User: An arginine juts from a helical face of my target, the SbsC C-terminal domain-containing protein from Exiguobacterium. How does this 66-residue minibinder meet that face?

Target: MKKVTVRKAMASTLVTALVLTGVGVNSNVADASTKTTQVAKKKFDYKKYRAKQTKVVASYGSTLFHMGNLGGIKVPDYITDSVYRAKVEAYNKKSKQYMTDRKKARKEAEALKKLIKEVNTQKERKAADKRIDTLKKETIRLTKAEKVLTKEGQALYKVIVDYENKQIKLFEGQYGSITKALTVLDYKDYANRLKIYLDANNFSADEKIEIMDQVYDRLLYAREDSSEIVGDKRGAIRLLVYAGKFEEANQLFVNTKETILVEENAKLDALYTKIIEVYMTEK

Starting binder: MFEKLFKAFEKIDKIFEKLLKKIEELFKNFIDEEELEAAEKAAFEFKRKLNRKVVKKFKKLYRKEV

Predicted complex (target, then binder):
């Protein structure tokens, strides 16, 4: 938020720039002090000028550096309203131009910081002051543009968000919550059976370590496999919902859950069977 | 034996949900789909690392116990 910064920057930089270039002020002091005033009147304090104008340009550079990025809006294919799409295209052109103009202004601020350090003549001072004034005006313009474009972009993006939320609500009203897909493994029953089995049998310490390493790894892999599969399919399911393909989205959701449930439970049961066969055969 | 492991997995799931919510907040405005996808991939990788760290810890604890 720039309320205080904008007020301070605008008041400080504009007024300070005029005061720092105050040839009249330095001339008045020099004029009043000598009868051979020609020498005193000829001297402008370029050290003071350079210090003040460097601070002014650094202020503009800081403002430009902290301005928000305005990215374009990518309208999804399932939003087909041509009037809306045209509005977004126009906004995207304005946002791109803003980013280009800000980049140019940032480069000018850096160039002026260097240039000001070498100002030693009235000609150089006039040239620098003109560029500083242009940079000031551009910084103010870009600050206003950022505000307007941010509001415009937020309103345009909200159209996409509202549409997508509507589609999710419609889907979930018909097929139930898509977000509850993630608890598919019933490994608690497997874990309970294994605990009873380990408690009831006289395994060696080495056998217990070997068995539990495999059990812990299987549980880890089940979580990793489930997360990877759900992560891969969740985007596709959502895209089908946003496109209004609710039956296809539901079928993909059901198939994903069924695949995970069948495969991972089978792997857990296979491990349990292996433990019995391998570690009980010789007992 | 598994109760502590399942509680640790629940904590990881809560951390992951908070991370996804924060990603959603960051992408409310003007960030392209490519950056959102990259952020979601990073969140899933972070969850994977947490799951592996927890399982490694429980393997170590079990070896001490036996």
């Amino acid at each position: 938020m720039k309320k205080v910064t904008v007020r301070k920057a605008m008041a400080s930089t504009l007024v300070t720039a005029l005061v720092l270039t105050g040839v009249g002020v330095n001339s008045n002091v020099a004029d009043a002090s000598t009868k051979t005033t020609q020498v005193a009147k000829k001297k402008f304090d370029y050290k003071k000028y350079r210090a003040k104008q460097t601070k002014v340009v650094a202020s503009y550079g800081s403002t430009l550096f902290h301005m928000g990025n305005l990215g374009g809006i990518k309208v999804p294919d399932y939003i087909t309203d041509s009037v809306y799409r045209a509005k977004v295209e126009a906004y995207n052109k304005k946002s791109k131009q803003y980013m280009t103009d800000r980049k140019k202004a940032r480069k000018e601020a850096e160039a002026l910081k260097k240039l000001i350090k070498e100002v030693n003549t009235q000609k150089e001072r006039k040239a620098a002051d003109k560029r500083i004034d242009t940079l000031k005006k551009e910084t103010i313009r870009l600050t206003k543009a950022e505000k307007v474009l941010t509001k415009e972009g937020q309103a345009l993006y909200k159209v996409i968000v509202d549409y997508e939320n509507k589609q999710i609500k419609l889907f979930e009203g018909q097929y139930g919550s898509i977000t509850k897909a993630l608890t598919v493994l019933d490994y608690k029953d497997y874990a309970n059976r294994l605990k009873i089995y380990l408690d009831a049998n006289n395994f060696s310490a080495d056998e217990k370590i070997e068995i539990m390493d495999q059990v812990y790894d299987r549980l880890l892999y089940a979580r990793e496999d489930s997360s990877e599969i759900v992560g891969d399919k969740r985007g596709a399911i959502r895209l089908l919902v946003y496109a209004g393909k609710f039956e296809e989205a539901n079928q993909l959701f059901v198939n994903t859950k069924e695949t995970i449930l069948v495969e991972e439970n089978a792997k857990l049961d296979a491990l349990y069977t292996k433990i019995i066969e391998v570690y009980m055969t010789e007992k | 034996m598994f109760e502590k492991l399942f509680k640790a997995f629940e904590k990881i799931d809560k951390i992951f949900e908070k991370l996804l919510k924060k990603i959603e907040e960051l992408f409310k405005n003007f960030i392209d789909e490519e950056e959102l996808e990259a952020a979601e991939k990073a969140a899933f990788e972070f969850k994977r690392k947490l799951n592996r760290k927890v399982v490694k810890k429980f393997k170590k604890l079990y070896r001490k116990e036996v």

Expert: Its two helices flank that arginine, target R223, and cover a hydrophobic patch around target M212, Y216 and L220. All structures here are computer models, and the effects on binding are predicted from them, not measured. Each candidate is compared with its parent, the best design so far.

User: What do F44H, R52N and V55S do in helix 2?

Expert: They are predicted to weaken binding greatly. In the parent, F44 rests on target S227 and G231, R52 pairs with target E224, and V55 covers target Y216 and L220. The candidate has no reliable placement, but losing a charge pair and hydrophobic cover is a plausible cause.

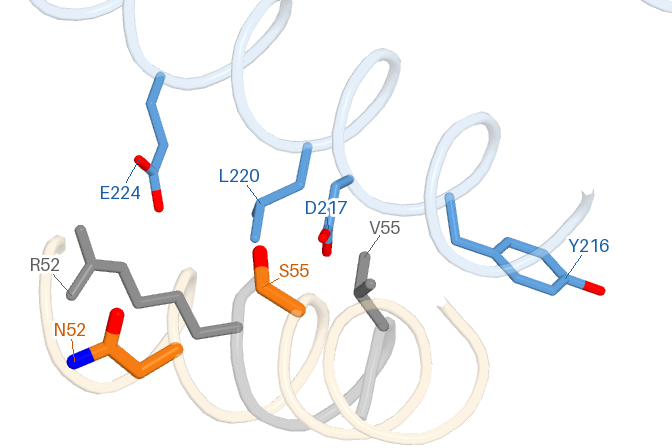
V55S and R52N on the parent's pose near target Y216, L220 and E224, with old side chains gray, new ones orange and target residues blue. The close-ups each come from a single predicted structure, whose polar contacts are dashed; a bond that most other predictions lack is treated as absent in the text.

User: What about M1F, D13S and F44Y?

Expert: This candidate is predicted to bind far worse, and its position is uncertain. Binder M1 originally touches target M212, and D13 forms a salt bridge with target R223. Serine cannot supply that charge, though the larger side chains at 1 and 44 may also matter.

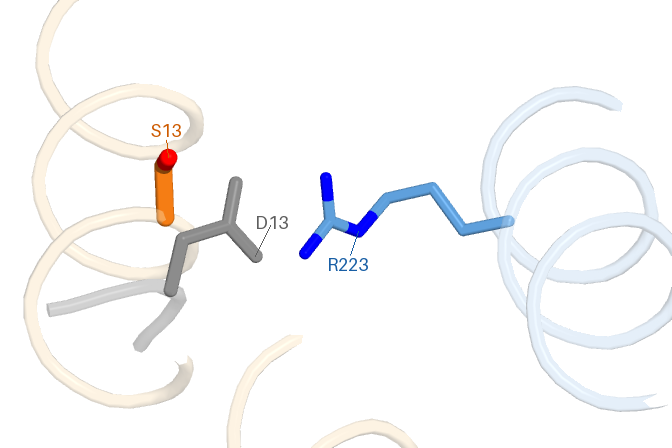
D13S overlaid on the parent's pose, beside target R223.

User: And N51Q, F58Y and Y62I?

Expert: Much weaker binding is predicted, with no dependable pose. The parent's N51 hydrogen-bonds to target R223, F58 meets target Y216, and Y62 lies across target K208, I209 and M212. Glutamine may overreach, and isoleucine may cover less than the ring.

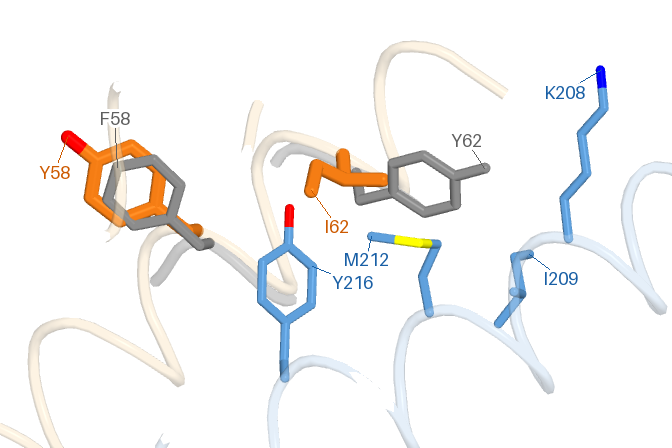
Y62I and F58Y on the parent's pose, with target K208, I209, M212 and Y216.

User: How do F9L, F30H and K59N fare?

Expert: They are predicted to destabilize the complex severely. In helix 1, F9 leans on target R223 and F30 on target Q154, while K59 in helix 2 pairs with target D217. No clear arrangement emerges, perhaps because both phenyl rings and a salt bridge go at once.

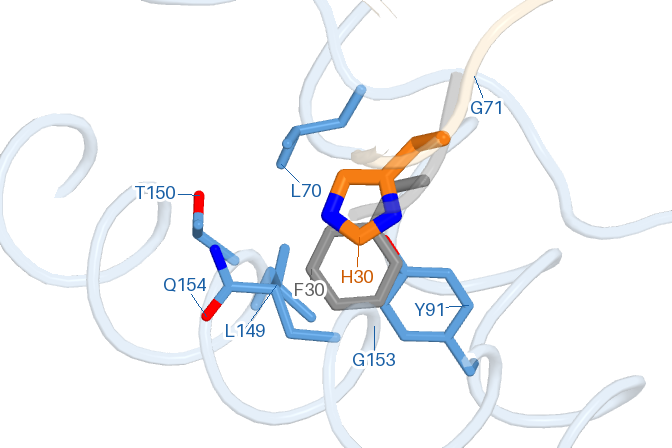
F30H among target residues including L149, T150 and Q154.

User: Suppose the substitutions are F9I, F44L and K59V.

Expert: Binding is predicted to be far weaker, and the new contacts cannot be trusted. Aliphatic side chains replace two flat rings. Valine also lacks the charge that pairs K59 with target D217, and probably the reach to lie along target D213 and Y216.

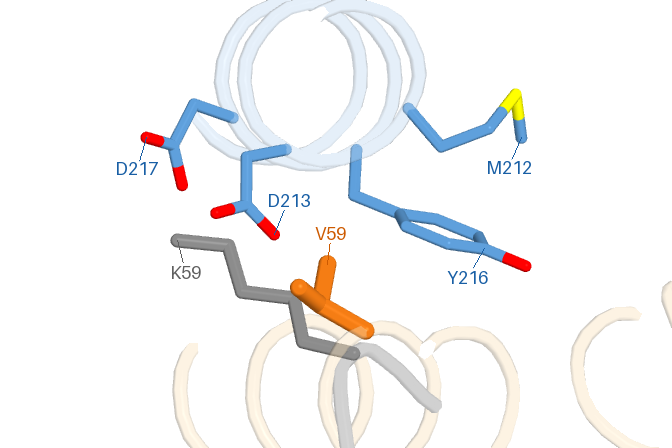
K59V on the parent's pose, near target D213, Y216 and D217.

User: What happens with F9L, I12K and V55N?

Expert: The candidate is predicted to bind much more weakly, without a well-defined pose. Binder I12 only grazes target R223, so lysine could bring like charges together. Asparagine at 55 would put a polar group against target Y216 and L220. Neither effect is separable from F9L.

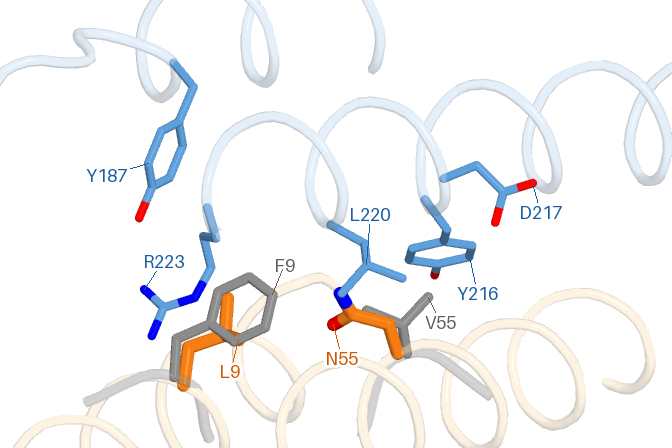
V55N and F9L on the parent's pose, with target Y216, L220 and R223.

User: And E24R, I31G and F44D?

Expert: These are predicted to strengthen binding, so this candidate becomes the parent. D44 trades the ring's packing for a salt bridge with target R234. In the loop, G31 makes a backbone hydrogen bond to target Y157, where isoleucine had no lasting contact, and R24 now brushes target I168. The binder shifts, adding a backbone hydrogen bond between its F9 and target R223. Charge matching and glycine's flexibility may both contribute.

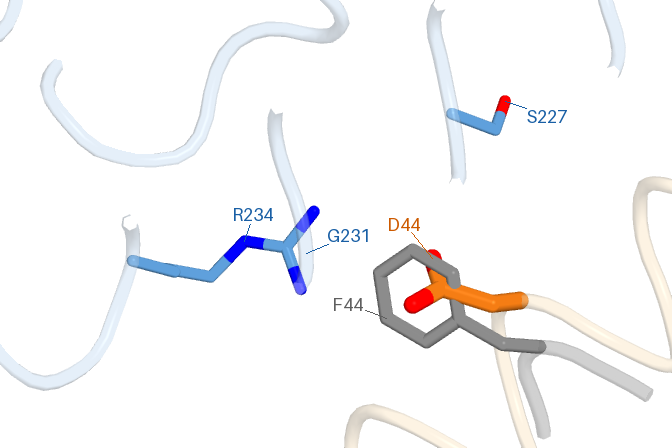
F44D beside target S227, G231 and R234.

User: What do F30Y, D44L and R63D do?

Expert: They are predicted to weaken binding sharply, leaving no credible pose. Binder F30 only skims target K3, but D44 pairs with target R234 and R63 with target D213. Leucine cannot keep the first bridge, and aspartate likely turns the second into repulsion.

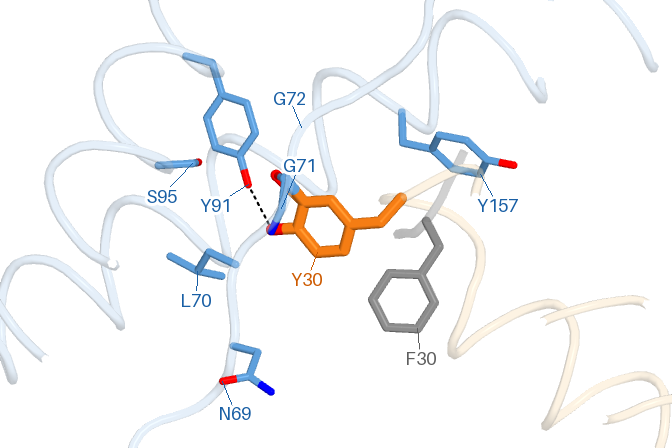
F30Y near target N69, G71, G72 and Y157.

User: How about F30Y with D44T and F58L?

Expert: This candidate is predicted to bind worse. T44 loses the bridge to target R234, L58 still meets target Y216, and Y30 lightly touches target N69, G71 and G72. The binder moves and gains some packing, apparently too little to offset also losing its E40 bridge to target R238 and its K47 hydrogen bond to target S227.

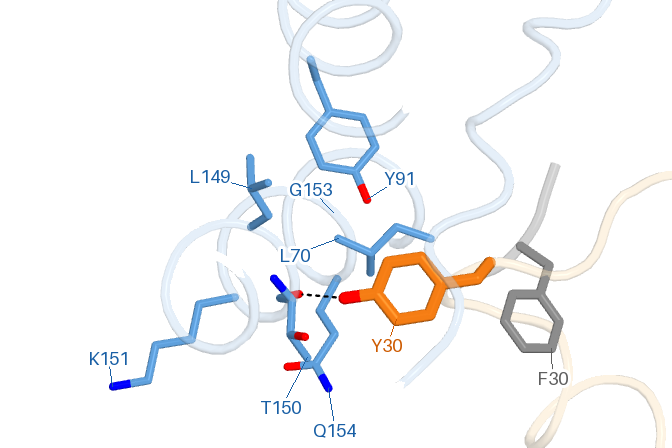
F30Y near target L149, T150 and Q154, with the parent laid onto the candidate's pose.

User: What comes of D13Q, D32I and E37H?

Expert: The complex is predicted to be greatly destabilized. Neutral Q13 scarcely reaches target R223, and as the pose changes, binder F9 and N51 lose their hydrogen bonds to it too. I32 settles against target Y157, while position 37 stays marginal. The loosened hold on the arginine is the likeliest explanation.

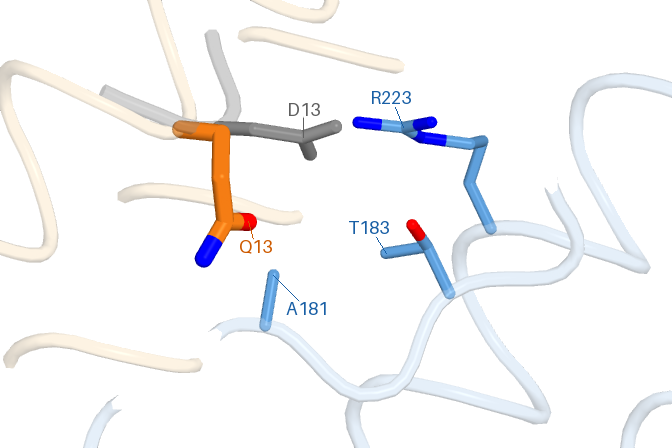
D13Q with target A181, T183 and R223.

User: And F6L, F9W and R52M?

Expert: Weaker binding is predicted. L6 gives up packing against target Y187. W9 reaches target L219 and L220 but loses Y187 and the backbone bond to R223. M52 keeps contact with target L220, yet neither it nor binder R48 now bridges to target E224. The new packing seems not to repay those losses.

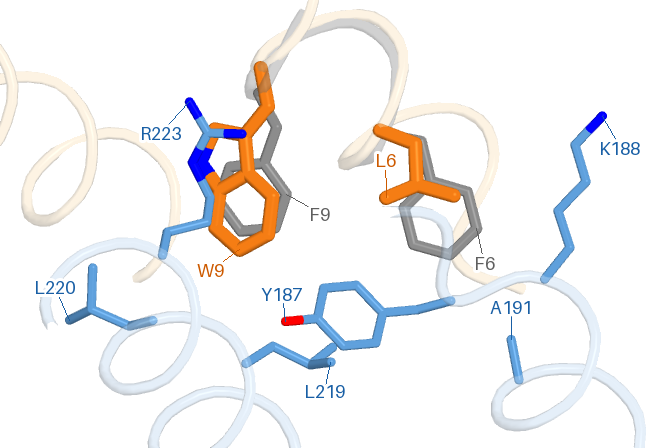
F9W and F6L near target Y187, K188, L219 and R223.

User: What about F27Y, N51D and F58Y?

Expert: This candidate is predicted to bind more tightly, and all three substitutions carry forward. D51 replaces a hydrogen bond to target R223 with a salt bridge, adding charge at nearly the same size. Y58 stays against target Y216, Y27 remains off the interface, and binder K28 gains contact with target N165. The new bridge plausibly helps, though it is not tested alone.

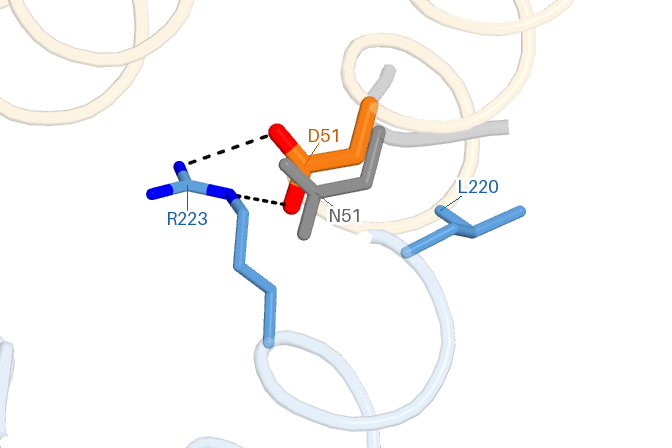
N51D beside target L220 and R223.

User: How do L19M, E33V and D44F compare?

Expert: They are predicted to weaken binding. F44 returns to target S227 and G231 at the cost of the R234 bridge. V33 escapes a nearby like charge, target E164, but loses a salt bridge to target R238 and a hydrogen bond to target Y242. Binder G31 also loses its bond to target Y157, and position 19 has no steady partner either way. This arginine-bearing stretch appears to prefer acidic partners.

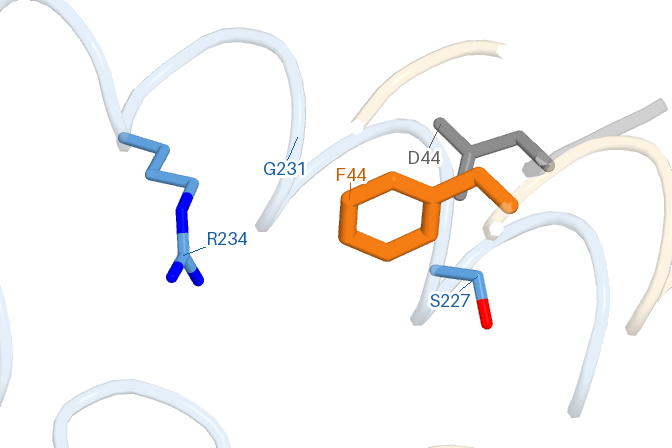
D44F with target S227, G231 and R234.

User: And F2L, N29Q and E37I?

Expert: Predicted binding is essentially unchanged, so the parent stays. L2 keeps target A191, M212 and Y216 but no longer reaches V215 or L219. Q29 drops a faint contact with target V161, while I37 sits more closely on target G235. Small gains and losses may cancel.

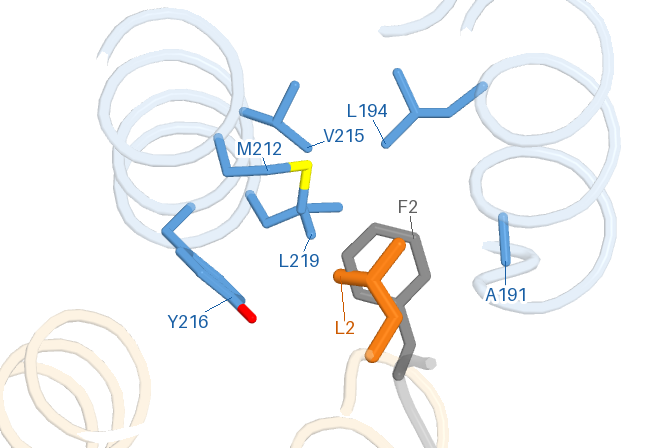
F2L among target A191, M212, V215, Y216 and L219.

User: Which design is best overall?

Expert: The one carrying E24R, F27Y, I31G, F44D, N51D and F58Y, which is predicted to bind better than the start. In its final model, binder R24 also pairs with target E172.

Final binder: MFEKLFKAFEKIDKIFEKLLKKIRELYKNFGDEEELEAAEKAADEFKRKLDRKVVKKYKKLYRKEV

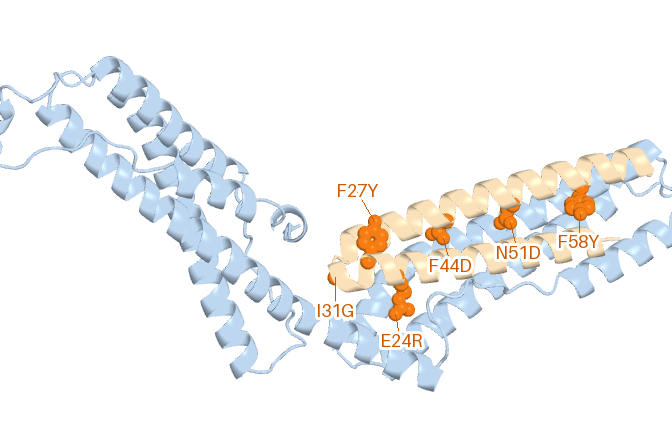
The whole final complex, with the target pale blue, the binder pale orange and side chains that differ from the start as orange spheres.

User: What does this target want from a binder?

Expert: The predictions favor hydrophobic cover around target M212, Y216 and L220, supplied by binder F2, L5, V55, Y58 and Y62, with leucine apparently tolerated at 2. They also favor keeping binder F6 and F9 against target Y187 and R223, respectively.

Around that core, they favor matched charges. Acidic binder residues face the target's arginines: D13 and D51 at R223, D44 at R234, and E33 and E40 at R238. Basic binder residues R52, K59 and R63 face target E224, D217 and D213. Glycine at 31 may help the loop reach target Y157.

Because the substitutions come in groups, each single preference is an inference. With that caution, the predictions argue against neutralizing or reversing those paired charges, and against a polar side chain at binder position 55.